User: What surface does this minibinder cover on its target, a glycosyltransferase 2-like domain-containing protein from a marine sediment metagenome?

Target: MVYGILKLIDKSNKEIGKWDPGQIGYRELQKRNPIANPATMFRMDTVRQIGGYDEEIEHGEDYYLNLAISKRNPILYAPFIVAHYRHHSGMDSIGRDYTKWDKMIREKVLSL

Starting binder: MEKEEYIDMLINNGVLKSESARERFREKATERIEQMKEQGASEVAIFFAIALIMLDIWDEEQQ

Here is the predicted structure of the unmutated complex.
Amino acid sequence: MVYGILKLIDKSNKEIGKWDPGQIGYRELQKRNPIANPATMFRMDTVRQIGGYDEEIEHGEDYYLNLAISKRNPILYAPFIVAHYRHHSGMDSIGRDYTKWDKMIREKVLSL
Amino acid sequence: MEKEEYIDMLINNGVLKSESARERFREKATERIEQMKEQGASEVAIFFAIALIMLDIWDEEQQ
Repeated sequence: MVYGILKLIDKSNKEIGKWDPGQIGYRELQKRNPIANPATMFRMDTVRQIGGYDEEIEHGEDYYLNLAISKRNPILYAPFIVAHYRHHSGMDSIGRDYTKWDKMIREKVLSL
Repeated sequence: MEKEEYIDMLINNGVLKSESARERFREKATERIEQMKEQGASEVAIFFAIALIMLDIWDEEQQ
């Protein structure tokens, strides 16, 4: 997979920030998912090799894919903006607790 | 951006361990960059295209 920097814009296309995960790998992904899905690209052969998404995962499907790929495959960092993301006030998921989904995802990938 | 800048960014990731793999990457990436620039592709599209070439070479070397 390849991932890069996400530019955050408001409803008027004004820049309000950047999301830059830096160069990371499997070790960092075991702890959290700093990679923004809009700023990623995957090799389809690699996605097929890991069996695609797991149907039991209802939340954090992108985290599962990133973690599963990074376990045995290199992931490449683009040190520049590769995508834009328009932020809306209702799009904040900080109040959602995904801790048990993240734990289940880590356990599933450990067994791969 | 110059061809060498894209290529060097990806080589510096350290993914390709062998000199021959890095040489194969430089050759294929140079050709793809020239083709995509002629077609008017963006710098992002070019970088992702040659990054996928590097991953293809890496995968072949695991065989």

Advisor: It covers a mostly hydrophobic patch of target loops, including Val2, Met41, Pro74, Leu76, Phe80 and Val82, along with the charged Arg43. The binder's third helix supplies most of the contacts, helped by its first helix and a loop. All structures and binding outcomes here are a model's predictions, not measurements. Each variant is compared with the parent, the best design up to that point.

User: What does V44I do?

Advisor: It ranks about level with the parent, which stays. In helix 3, binder Val44 rests against target Phe80 and Val82, and isoleucine meets the same pair. Its extra carbon finds no new partner.

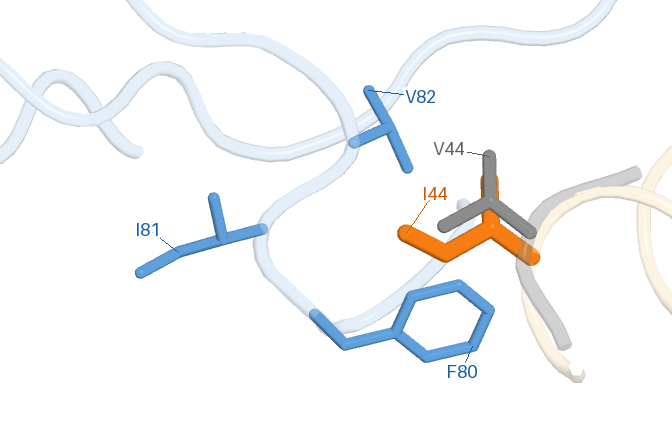
V44I beside target Phe80, Ile81 and Val82, with the old side chain gray, the new one orange and the target blue. Only one of the repeated predictions is pictured each time, with dashes for its possible hydrogen bonds; the discussion ignores those that don't recur across predictions.

User: What about N13L+F48Y?

Advisor: Computed binding goes down. In helix 1, binder Asn13 hydrogen-bonds to target Gln23 and touches Leu76; leucine keeps only the latter contact. In helix 3, tyrosine retains the contacts of binder Phe48 with target Val2, Met41 and Val82. The cost could come from the lost bond or from a hydroxyl in nonpolar surroundings.

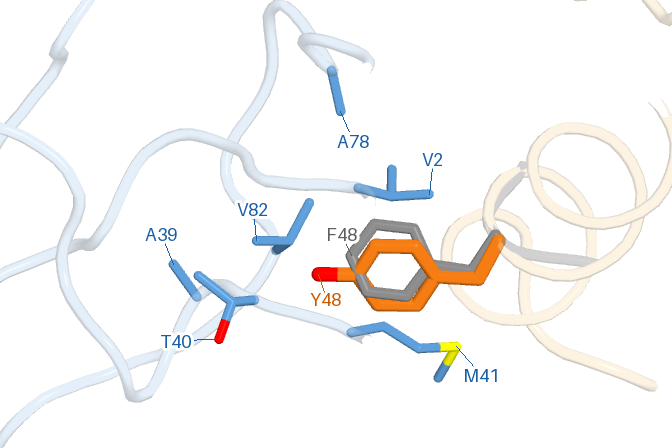
F48Y with target Val2, Met41 and Val82.

User: How does M9E+L55F fare?

Advisor: It ranks far lower. In the parent, Met9 in helix 1 lies against target Pro79, while binder Leu55 in helix 3 nestles among target Met1, Arg43, Pro74 and Leu76. The variant cannot be placed reliably, so its contacts are unknown. The new charge, the bulky ring or both may be responsible.

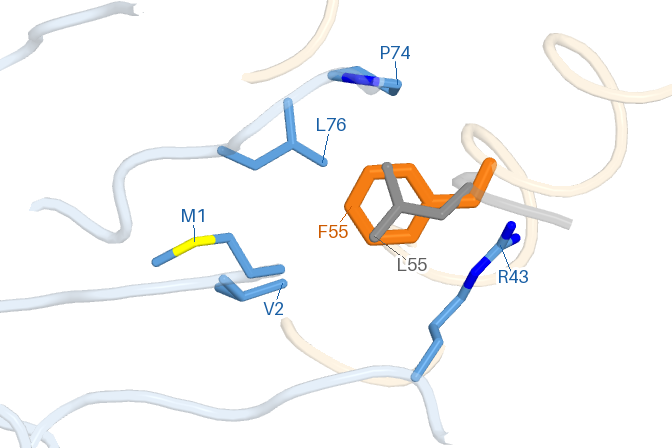
L55F among target Met1, Arg43, Pro74 and Leu76.

User: And F48R+M54K?

Advisor: This variant is far inferior by the score, with no dependable bound arrangement. Binder Phe48 normally covers target Val2, Met41 and Val82, and binder Met54, also in helix 3, covers target Leu76. Burying positive charges on such greasy surfaces is probably costly, though the two effects cannot be separated.

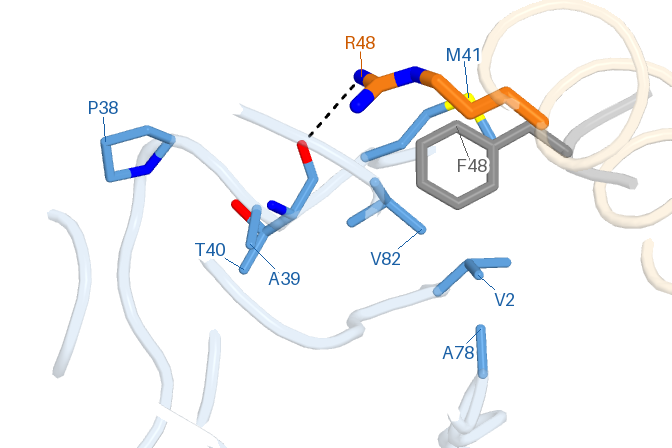
F48R near target Val2, Met41 and Val82.

User: What happens with D59A?

Advisor: Computed binding goes up, and this becomes the parent. Late in helix 3, binder Asp59 leans on target Arg43 and forms a salt bridge with it, whereas alanine hardly reaches it. Binder Asn13 also loses its hydrogen bond to target Gln23. These losses do not explain the gain; alanine's preference for helices might.

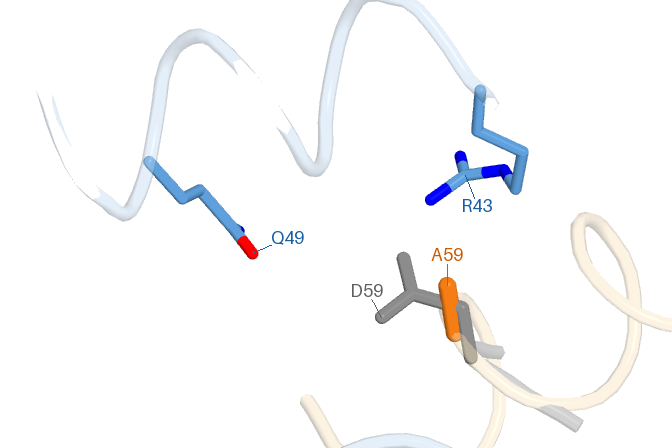
D59A with target Arg43 and Gln49.

User: How about L52A+D56W?

Advisor: It ranks much lower. In helix 3, binder Leu52 contacts target Met41 and Arg43, but alanine holds on to neither. Binder Asp56 gives up its salt bridge to target Arg43, which tryptophan only grazes. Binder Phe47 picks up target Tyr77 and Pro79, but that apparently cannot offset the lost packing and charge pairing.

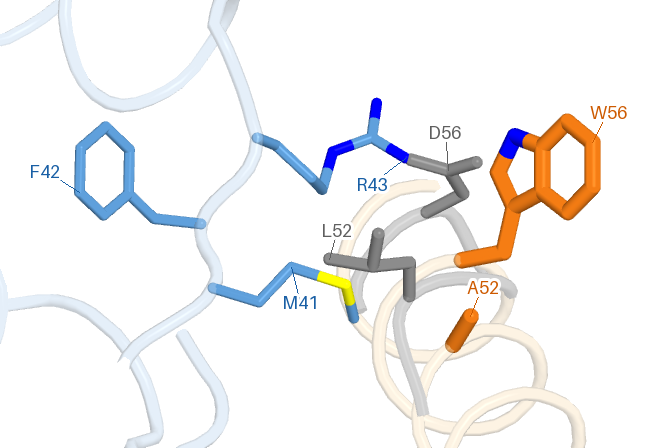
L52A+D56W beside target Met41, Phe42 and Arg43.

User: What does A51W do?

Advisor: Computed binding falls sharply. Binder Ala51 sits midway along helix 3, directly against target Val2. With tryptophan there, no trustworthy complex emerges, which suggests that the large ring has no room where a methyl group fits.

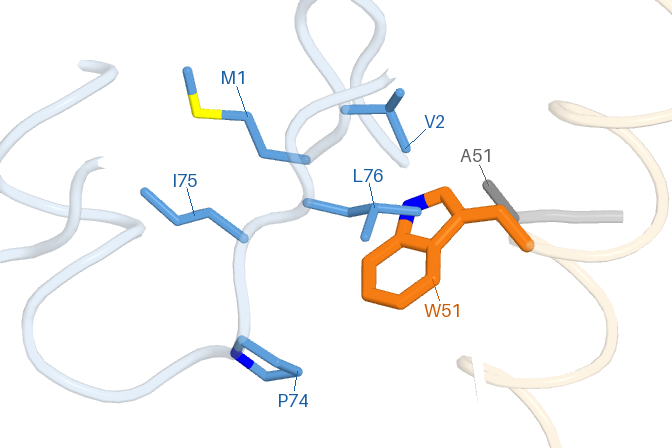
A51W with target Met1, Val2 and Leu76.

User: And L55V?

Advisor: It ranks far below the parent. Binder Leu55 reaches target Met1, Pro74 and Leu76 in this parent, while valine keeps only Pro74. The bond between binder Asn13 and target Gln23 returns, but the shorter side chain probably leaves a gap that matters more.

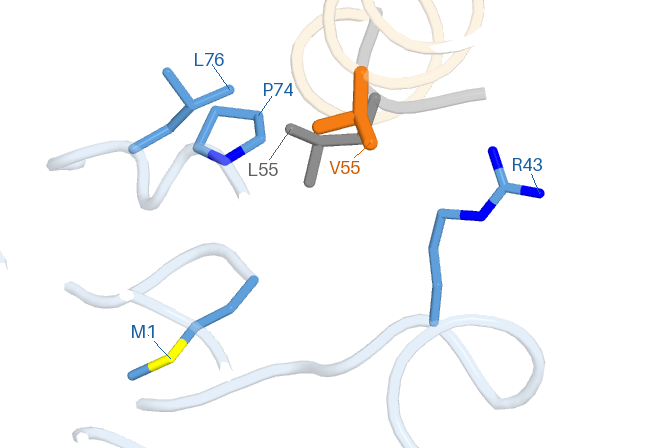
L55V among target Met1, Pro74 and Leu76.

User: What about L55I?

Advisor: It too is far inferior by the score. Isoleucine keeps target Met1 and Leu76, gains Arg43 and loses Pro74. Since it matches leucine in size, shape is the likely issue: branching next to the backbone redirects the side chain and suits a helix less well.

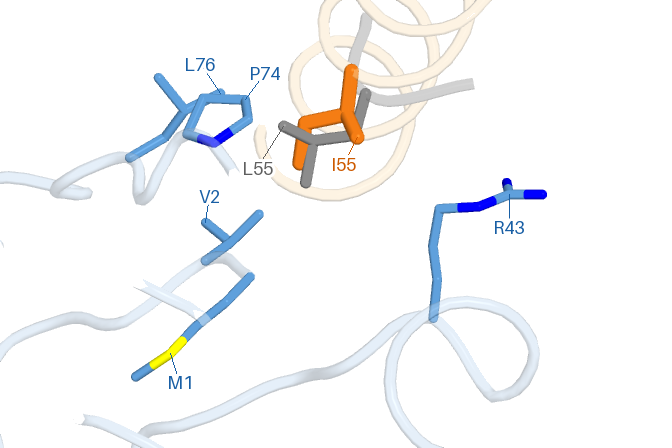
L55I with target Met1, Arg43, Pro74 and Leu76.

User: How does L10A+L52F fare?

Advisor: It ranks higher, and both substitutions carry forward. Binder Phe52 adds target Val2 to the Met41 and Arg43 that leucine covers. In helix 1, binder Ala10 nearly gives up leucine's contact with target Leu76. Meanwhile binder Met9 gains target Phe80, and binder Asn13 gains a backbone hydrogen bond to target Gln23 and a bond to the backbone of target Tyr77. Broader packing or a resettled first helix could each help.

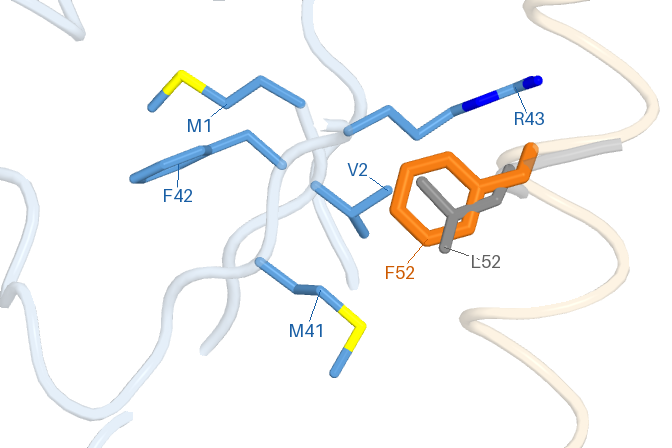
L52F beside target Val2, Met41 and Arg43.

User: What happens with A10V+L55M?

Advisor: Computed binding drops steeply. Binder Val10 restores contact with target Leu76, but methionine at binder position 55 meets target Met1 and Arg43 instead of leucine's Pro74 and Leu76. Binder Val15, in the loop, also loses target Leu76. The earlier single substitutions make L55M the likelier cause, though it is not isolated here.

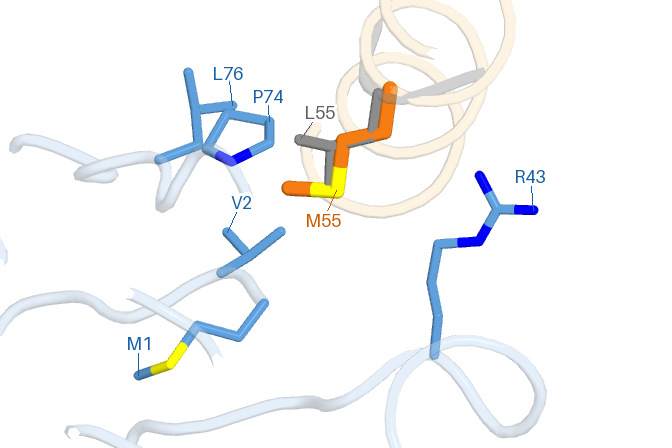
L55M among target Met1, Arg43, Pro74 and Leu76.

User: And E43M+F52M?

Advisor: This variant is superior by the score and becomes the parent. Early in helix 3, binder Glu43 only skims target Phe80, while methionine settles against its ring. Binder Met52 keeps phenylalanine's contacts with target Val2, Met41 and Arg43 and adds Phe42. Binder Phe47 loses target Tyr77 and binder Ala51 loses target Leu76, but either flexible, nonpolar methionine may more than compensate.

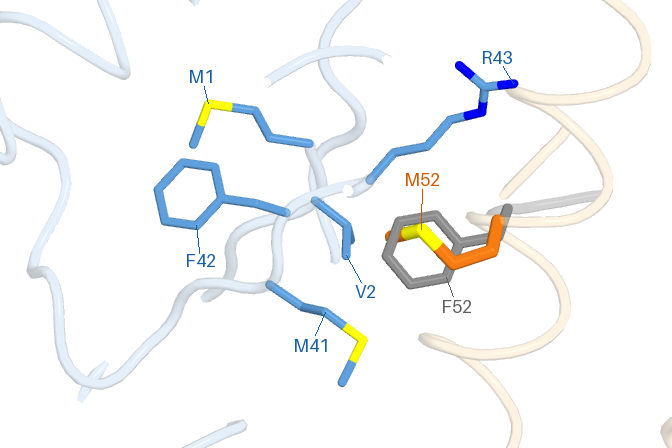
F52M with target Val2, Met41, Phe42 and Arg43.

User: What does M43Y+L55Q do?

Advisor: It ranks far lower, and its placement is too uncertain to read contacts from. The parent's Met43 touches target Phe80, and its Leu55 touches target Met1, Arg43, Pro74 and Leu76. A polar amide plausibly suits that largely nonpolar site poorly, although the tyrosine may contribute.

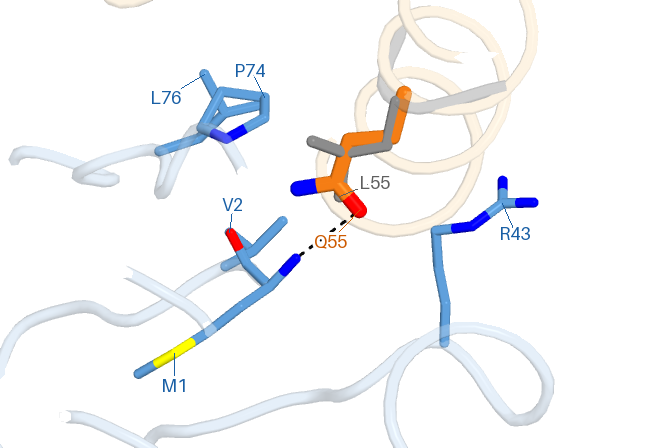
L55Q near target Met1, Arg43, Pro74 and Leu76.

User: How about F48M?

Advisor: Computed binding goes down. Methionine meets target Val2, Met41 and Val82 just as binder Phe48 does. Elsewhere, binder Val44 gains target Phe80 and binder Met52 loses target Phe42. The contacts give no clear explanation, but a rigid, flat ring may fill this site more fully.

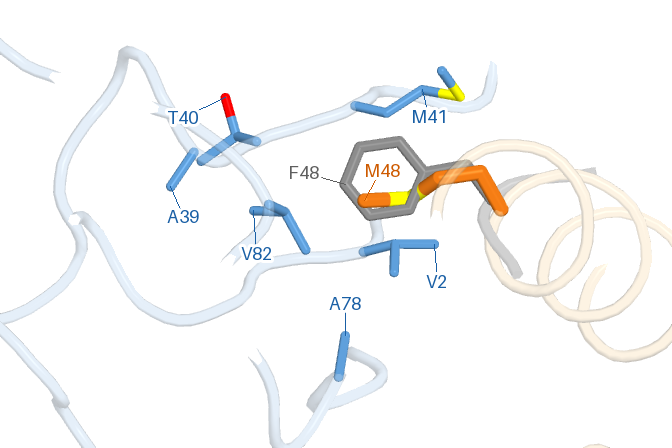
F48M beside target Val2, Met41 and Val82.

User: What about M43Q+F47N?

Advisor: It is far inferior by the score. Binder Gln43 loses methionine's hold on target Phe80. In helix 3, binder Phe47 spans target Val2, Ala78 and Phe80; asparagine keeps only Phe80 and hydrogen-bonds to the backbone of target Ile81. The whole binder shifts, with its Asn13 leaving target Gln23 and Leu76, and its Val15 leaving target Pro74. Reduced hydrophobic coverage probably lets it slide.

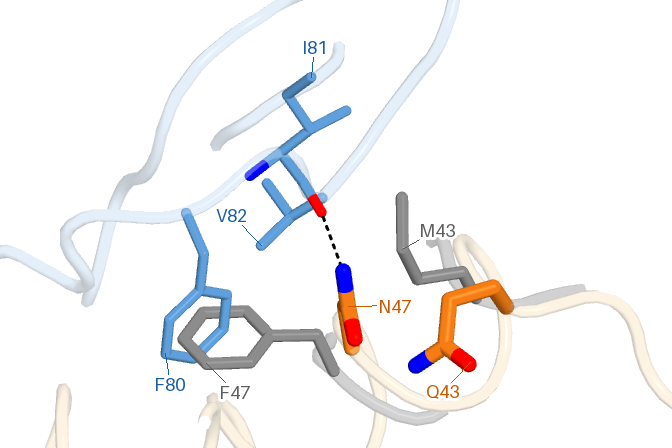
M43Q+F47N by target Phe80, Ile81 and Val82, with the old binder laid onto the new pose.

User: How does F48Y+M54R fare?

Advisor: It ranks much lower. Binder Tyr48 keeps target Val2, Met41 and Val82 and adds a hydrogen bond to the backbone of target Ala39. Binder Arg54 touches target Leu76, as methionine does. However, binder Asn13 loses target Leu76 and its bonds to Gln23 and Tyr77. The charge may disturb that region, though neither substitution is tested alone.

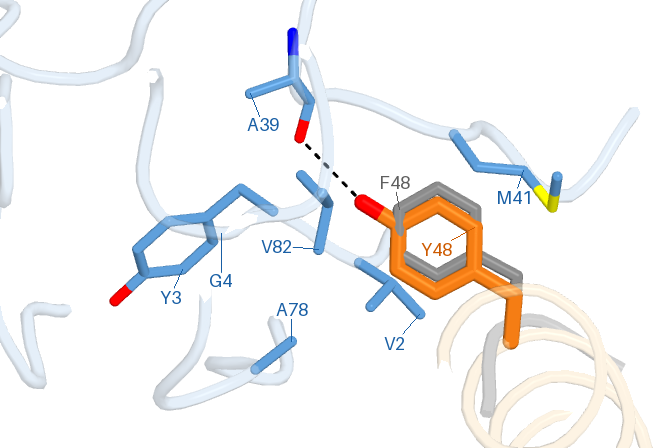
F48Y with target Val2, Ala39, Met41 and Val82.

User: And A10S+A51V?

Advisor: Computed binding goes down a long way. Binder Ser10 loses alanine's faint touch on target Leu76, while binder Val51 reaches that leucine as well as target Val2. Binder Phe47 loses target Val2, and binder Asn13 loses its bonds to target Gln23 and Tyr77. Valine may wedge the surfaces apart, consistent with A51W, but serine could also unsettle helix 1.

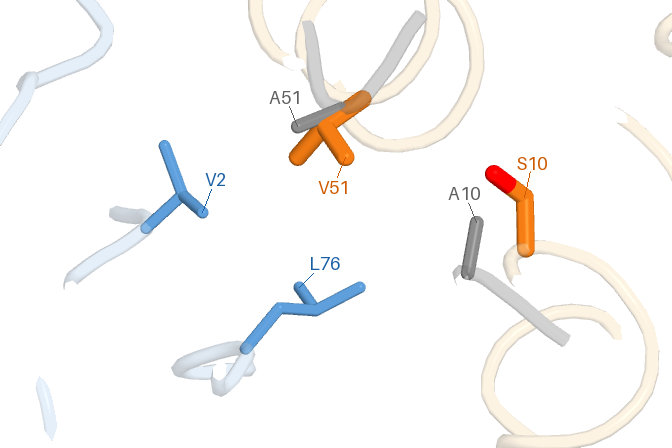
A10S+A51V beside target Val2 and Leu76.

User: What does N13S do?

Advisor: It ranks lower. Serine still touches target Leu76 but lacks asparagine's packing against target Tyr77 and its hydrogen bonds to Gln23 and the Tyr77 backbone. It is probably too short to support the same arrangement.

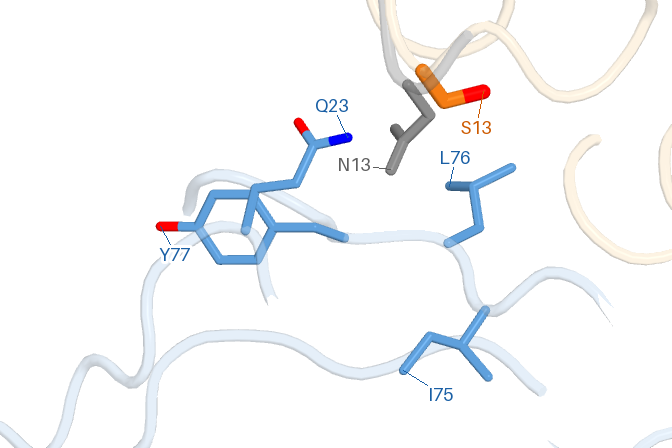
N13S with target Gln23, Leu76 and Tyr77.

User: Which design comes out best overall?

Advisor: The one carrying L10A+E43M+L52M+D59A. It ranks far higher than the starting binder, and its interface is predicted with confidence.

Final binder: MEKEEYIDMAINNGVLKSESARERFREKATERIEQMKEQGASMVAIFFAIAMIMLDIWAEEQQ

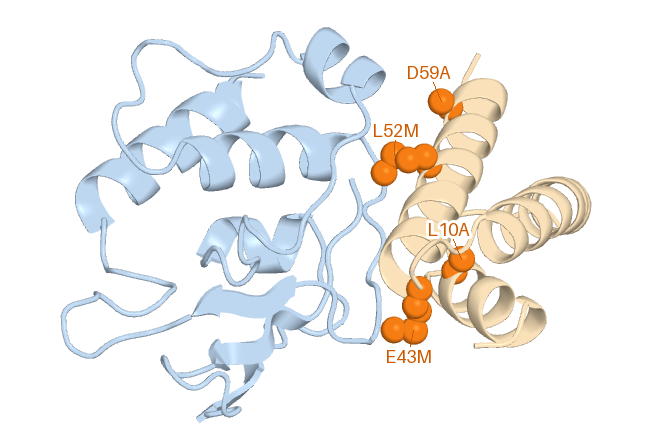
The final complex, with the target pale blue, the binder pale orange and side chains that differ from the start as orange spheres.

User: What does this target want from a binder?

Advisor: The predictions favor a closely fitted hydrophobic face on helix 3. Binder Phe47 lays its ring over target Val2, Ala78 and Phe80, and binder Phe48 over target Val2, Met41 and Val82. Binder position 51 favors a small alanine against target Val2. Binder position 55 favors leucine among target Met1, Arg43, Pro74 and Leu76, where even isoleucine ranks far lower. Methionines at binder positions 43 and 52, favored as a pair, extend the coverage to target Phe80 and Phe42.

Around that core, the favored design keeps binder Asn13 bonded to target Gln23 and Tyr77, and binder Asp56 paired with target Arg43. Binder position 59 does better with alanine than with another aspartate for that arginine. Binder Met9, Val15, Met54 and Trp58 add nonpolar contacts along the target stretch from Asn73 to Phe80.

The predictions argue against bulk at binder position 51, replacing Phe48 or Leu55, and shortening Asn13. They also disfavor charged or polar side chains on the hydrophobic face, although that evidence comes from paired substitutions.